A phenylalanine sits on a strand of the target, a PRC-barrel domain containing protein from an Actinomycetes bacterium, just after an aspartate and an isoleucine. A 68-residue minibinder lays its second and third helices across this patch and the surface nearby. No experiment stands behind what follows: the structures and binding outcomes are all computed predictions.

Target sequence: MADEDRPIAWPALKEGTPVHDSTGAEIGKVGRVVADKEKDIFSGITVTSGILSTERFAPADFVGRITETSVELSLEAAEAERLEPY

Starting binder sequence: SYDVEKMSAEELKELYQELAGKFPPGSEIARILRAQLRIAAQNMGEEEFKKSLRKKIKYIEEILAALQ

Predicted complex (target, then binder):
């Protein structure tokens, strides 16, 4: 349990990983990881299959801790609903 | 003027910030580059962090060279 919360680098981040808002509430799952692996540039993730009305793009600016089981956003759920639709 | 393979993590971070700071504030590229440092520092161990920064510095250098 505690070992699954270790930080991982974004290239190891998988689609389907639960996404949590800044309060710790699960708001969806990673739909896509938007990045350039050759340049090691992470642009963000999409969030889908949750409480959000549509799939949203969360820029890397709002992405915090990444583990095998979780991606944390620095946004509350209501703020995540205002992200651009994907 | 610098050899990224010989630099410490702190030296690499400082170089990255210097190079990323050459882009207009508020630009999309500046936002993207600024987020990379935080994401790497937050989610990587030191050796992974240094490797990541070396790649990113090379990328920024390529962009800056293309602008000249």
């Amino acid at each position: 349990m505690a070992d699954e919360d270790r930080p991982i680098a974004w290239p190891a981040l998988k689609e389907g990983t639960p996404v949590h808002d800044s309060t710790g509430a699960e708001i969806g799952k990673v739909g896509r990881v938007v990045a350039d692996k050759e340049k090691d540039i992470f642009s963000g993730i999409t969030v889908t299959s949750g409480i959000l009305s549509t799939e949203r793009f969360a820029p890397a600016d709002f992405v915090g801790r990444i583990t095998e089981t979780s991606v944390e956003l620095s946004l509350e759920a209501a703020e995540a609903e205002r992200l651009e639709p994907y | 003027s610098y050899d990224v393979e010989k630099m410490s993590a702190e030296e690499l971070k400082e170089l990255y910030q210097e190079l990323a700071g050459k882009f207009p504030p508020g630009s999309e590229i500046a936002r993207i580059l600024r987020a990379q440092l935080r994401i790497a520092a937050q989610n990587m161990g030191e050796e992974e962090f240094k490797k990541s920064l070396r790649k990113k510095i090379k990328y920024i250098e390529e962009i800056l060279a293309a602008l000249q």

Problem. Does the binder substitution N43R give better predicted affinity than the starting design has?

Solution. No, far poorer predicted affinity. On helix 2, N43 hydrogen-bonds to the backbone of the target's G64 and I66 and rests against I66, while its own backbone bonds to that of target A9. With arginine, the binder has no reliable modelled placement. A long, charged side chain may not fit where a short amide meets the backbone. We keep N43.

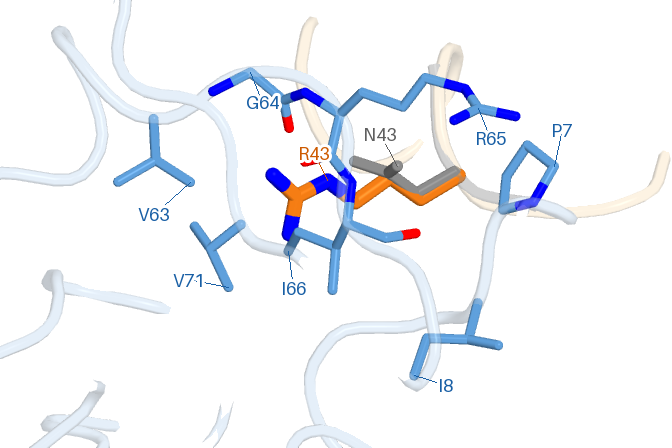
N43R laid onto the earlier pose, with the old side chain gray, the new one orange, and target residues including G64, R65 and I66 blue. Each close-up shows one of several predicted models, with close polar atoms joined by dashes; some don't hold up in repeat predictions, and the text doesn't count them.

Problem. Choose one label for Q36F: beneficial, detrimental, or neutral.

Solution. Strongly detrimental, by prediction. Q36, also on helix 2, lies against the target's I41 and F42 and hydrogen-bonds to the F42 backbone. A phenyl ring might seem to suit such greasy neighbours, but it cannot make that bond, and no convincing complex emerges.

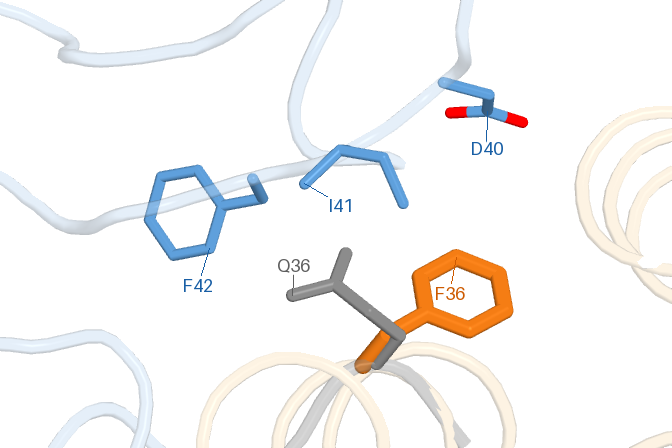
Q36F superimposed on the earlier pose, beside target D40, I41 and F42.

Problem. Might the I39Y variant be expected to bind more poorly?

Solution. Yes, much poorer binding is expected. I39 on helix 2 makes hydrophobic contact with the target's F42 and V63. Tyrosine leaves the binder's placement uncertain, perhaps because its ring and hydroxyl need more room than this patch offers.

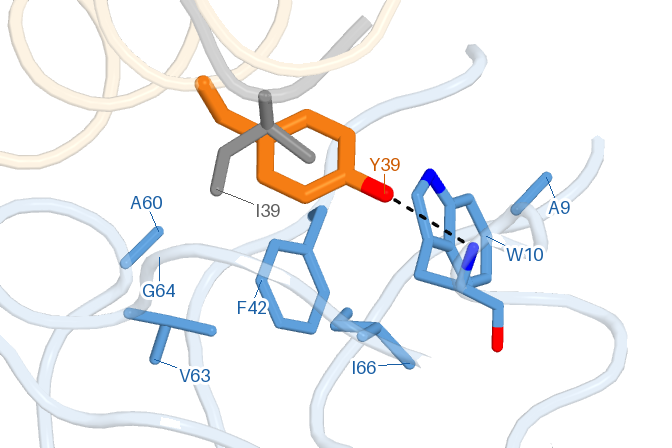
I39Y among target residues including F42, A60 and V63.

Problem. Is Q36T bad news for binding?

Solution. Yes, predicted binding suffers badly. The variant has no dependable pose to compare with glutamine's hold on target I41 and F42. Threonine can form hydrogen bonds, but its short, branched side chain may not reach the F42 backbone. The starting design still leads.

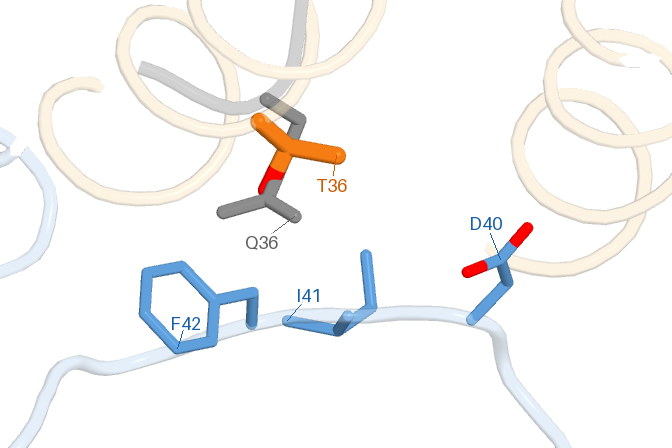
Q36T laid onto the earlier pose, next to target D40, I41 and F42.

Problem. Does the Q36N variant lose predicted affinity?

Solution. No, it is predicted to gain a great deal. Asparagine keeps both the packing on target I41 and F42 and the bond to the F42 backbone, while the binder's Q42 and N43 lose their contacts with target G64. These contacts do not explain the gain, though an amide one carbon shorter may make the same bond with less strain. Q36N is carried forward.

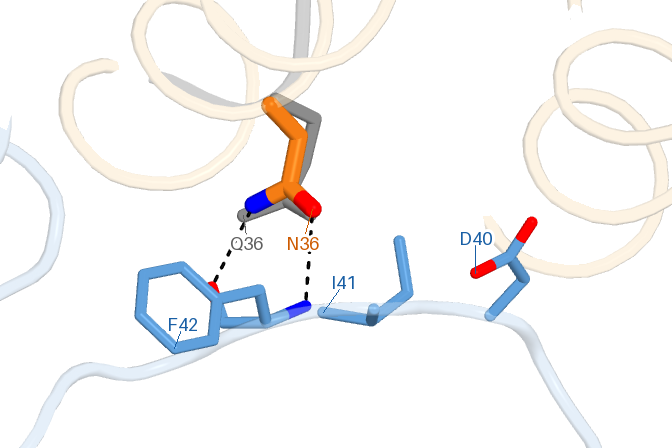
Q36N beside target D40, I41 and F42.

Problem. Quickly now: does K56I improve modelled binding?

Solution. Yes, modelled binding rises sharply. On helix 3, K56 forms a salt bridge with target D40, bonds to its backbone, and touches both D40 and I41. Isoleucine keeps only the packing, and the binder's Q42 and N43 regain their contacts with target G64. A compact hydrophobic group plausibly covers this spot better than a flexible lysine, whose charge is costly to take out of water. The best design so far now carries Q36N+K56I.

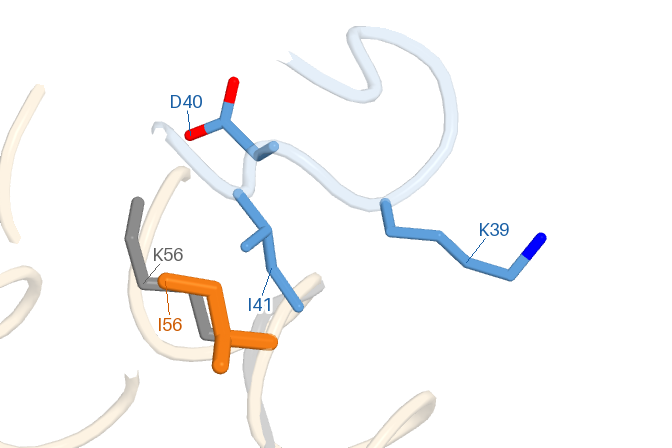
K56I with target K39, D40 and I41.

Problem. Does N43V give better predicted affinity than the best design so far has?

Solution. No, far poorer predicted affinity. Valine cannot make asparagine's hydrogen bonds to the backbone of target G64 and I66, and lies against the target loop at P7, I8 and A9. The binder's I39 and Q42 lose packing too, and a new salt bridge from binder R34 to target D61 apparently cannot compensate.

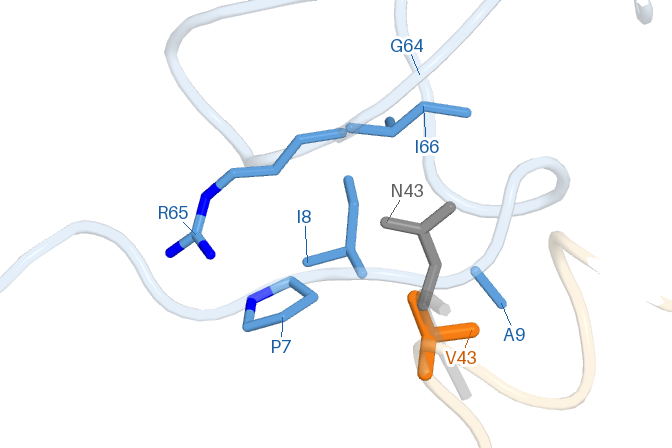
N43V with target P7 to A9 and G64 to I66.

Problem. Which label fits I32K: beneficial, detrimental, or neutral?

Solution. Detrimental, as computed. I32 on helix 2 only grazes target I41 and F42, whereas lysine presses on I41 and hydrogen-bonds to target S43. Further along, binder N43 gains a backbone bond to target A9, but it and Q42 let go of target G64. The local gains may come at the expense of the helix's overall fit, and I32 stays.

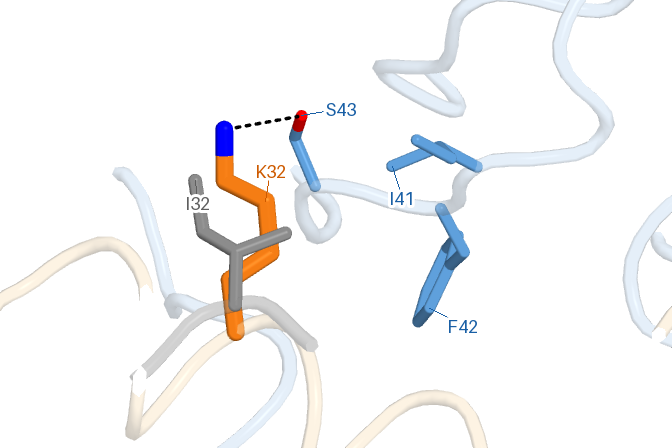
I32K near target I41, F42 and S43.

Problem. Should we expect the S52H variant to bind more poorly?

Solution. Yes, far poorer binding is expected. S52 on helix 3 hydrogen-bonds to target D40. Histidine also makes such a bond and adds packing against D40, so the contacts leave the loss unexplained. One possibility is that the ring is too bulky for a gap that suits serine.

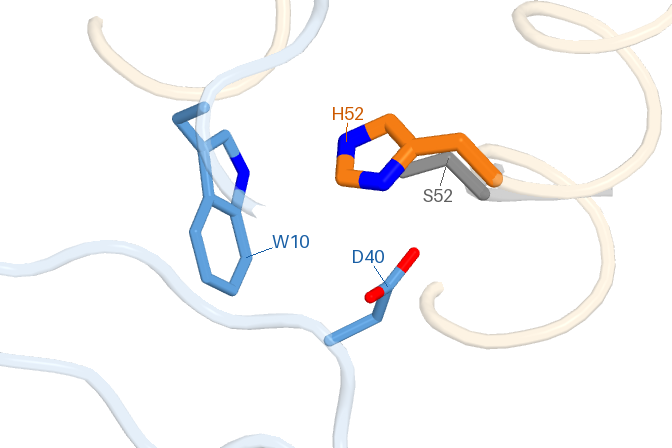
S52H beside target W10 and D40.

Problem. And is S52E bad news for binding?

Solution. Yes, predicted binding suffers. Glutamate retains a hydrogen bond to target D40, packs against it and adds a bond to target W10, but it brings negative charge close to D40. Binder K55 gains a salt bridge to that aspartate, while N43 slips off target P7. Repulsion may contribute, although extra bulk is what both replacements for serine share. We keep S52.

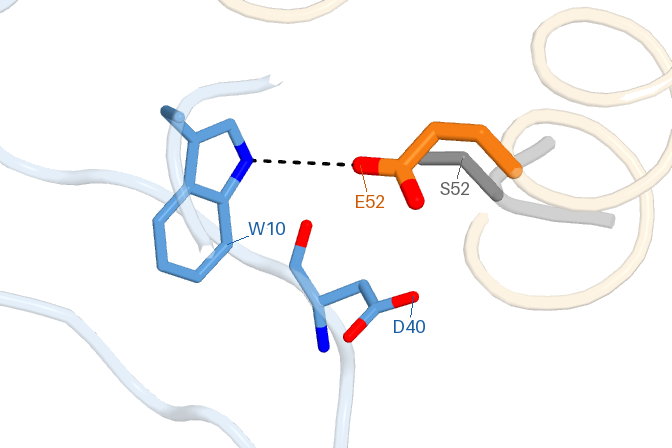
S52E with target W10 and D40.

Problem. Does the R38Y variant lose predicted affinity?

Solution. No, predicted affinity is roughly preserved. R38 on helix 2 hydrogen-bonds to the backbone of target A60, D61 and V63, whereas tyrosine merely brushes V63. The binder's Q42 and N43 pick up packing on target R65, which may offset the loss, or the arginine's bonds may be worth less than they appear. With no clear gain, R38 stays.

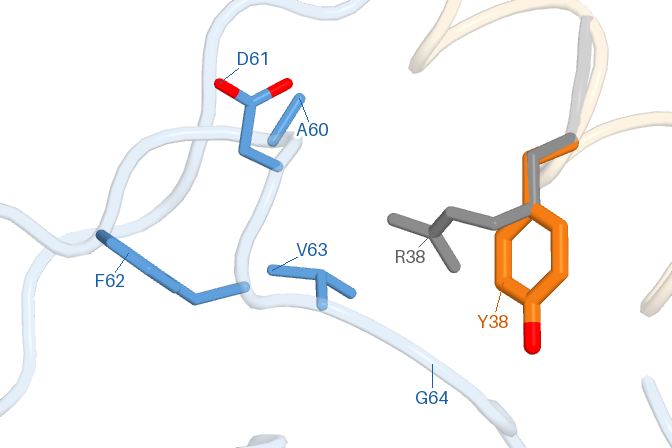
R38Y alongside target A60 to G64.

Problem. Does N36W make the binder bind better, as modelled?

Solution. No, it is predicted to bind much worse. Asparagine's fit against target I41 and F42, with its backbone bond, gives way to a complex that cannot be placed with confidence. Like phenylalanine earlier, tryptophan is probably too large here.

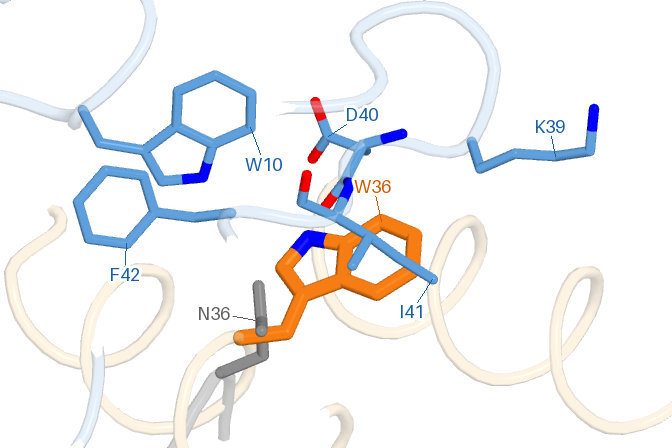
N36W superimposed on the earlier pose, near target W10, I41 and F42.

Problem. Does E62Q give better computed affinity than the best design so far has?

Solution. No, about equal computed affinity. Neither side chain at this helix 3 position makes lasting contact with the target, which is probably why removing the charge matters little. Binder N43 simply trades packing on target P7 for R65. E62 is retained.

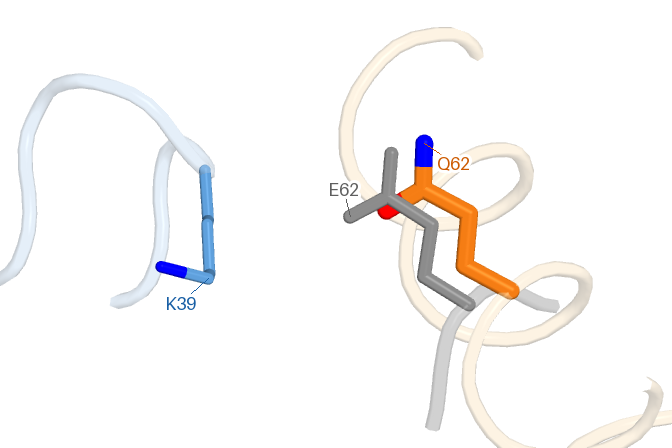
E62Q shown with target K39.

Problem. Choose a label for Q42I: beneficial, detrimental, or neutral.

Solution. Beneficial, by prediction. Near the end of helix 2, Q42 rests on target G64. Isoleucine covers both G64 and R65, and the neighbouring N43 shifts its packing from target P7 to R65. A branched hydrocarbon may sit more snugly on this strand than a flexible polar chain does. Q42I joins the best design so far.

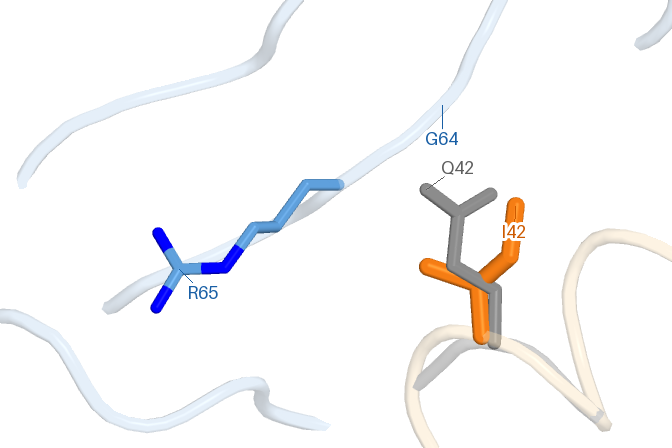
Q42I beside target G64 and R65.

Problem. Might the N36Q variant be expected to bind more poorly?

Solution. Yes, much poorer binding is expected. Restoring glutamine preserves the packing on target I41 and F42 and the F42 backbone bond, so again the contacts cannot separate the two amides. Asparagine is favored in both backgrounds, which suggests that side-chain length itself matters. N36 stays.

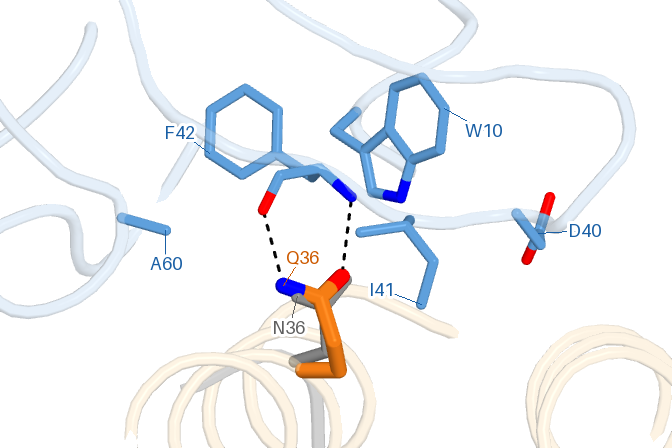
N36Q among target residues including D40, I41 and F42.

Problem. Does the N43I variant lose predicted affinity?

Solution. Yes, a large loss is predicted. Like valine, isoleucine gives up the backbone bonds to target G64 and I66 and settles against P7, I8 and A9. Binder R38 loses its bond to target D61, and I39 parts from target A60 and V63. The asparagine seems to hold this whole stretch of helix in position, and we keep it.

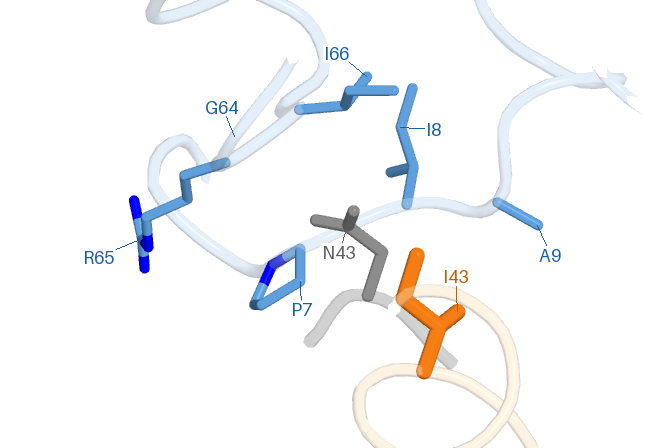
N43I with target P7 to A9 and G64 to I66.

The best design overall is Q36N+Q42I+K56I, predicted to bind far better than the start and modelled with a confident interface.

Final binder sequence: SYDVEKMSAEELKELYQELAGKFPPGSEIARILRANLRIAAINMGEEEFKKSLRKIIKYIEEILAALQ

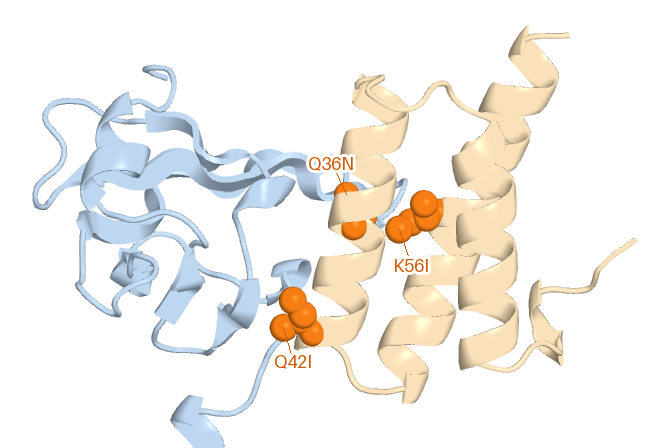
The whole final complex, with the target pale blue, the binder pale orange, and the side chains of Q36N+Q42I+K56I as orange spheres.

What, then, does this target want from a binder? The predictions favor short amides on helix 2 that meet its backbone: N36 for target F42, and N43 for target G64 and I66. Around them they favor compact hydrophobic side chains, with I39 against target F42, A60 and V63, I42 over target G64 and R65, and I56 on target D40 and I41. A small hydroxyl at binder position 52 suits target D40.

Binder R31, A35, M44, K55 and Y59 also touch the target, but no variant tests them, while positions 38 and 62 tolerate the substitutions tried. The predictions argue against aromatic rings at binder positions 36 and 39, glutamine or threonine at 36, arginine or branched hydrocarbons at 43, histidine or glutamate at 52, and lysine at 32. On this surface, a side chain's fit appears to matter more than the extra contacts it can reach.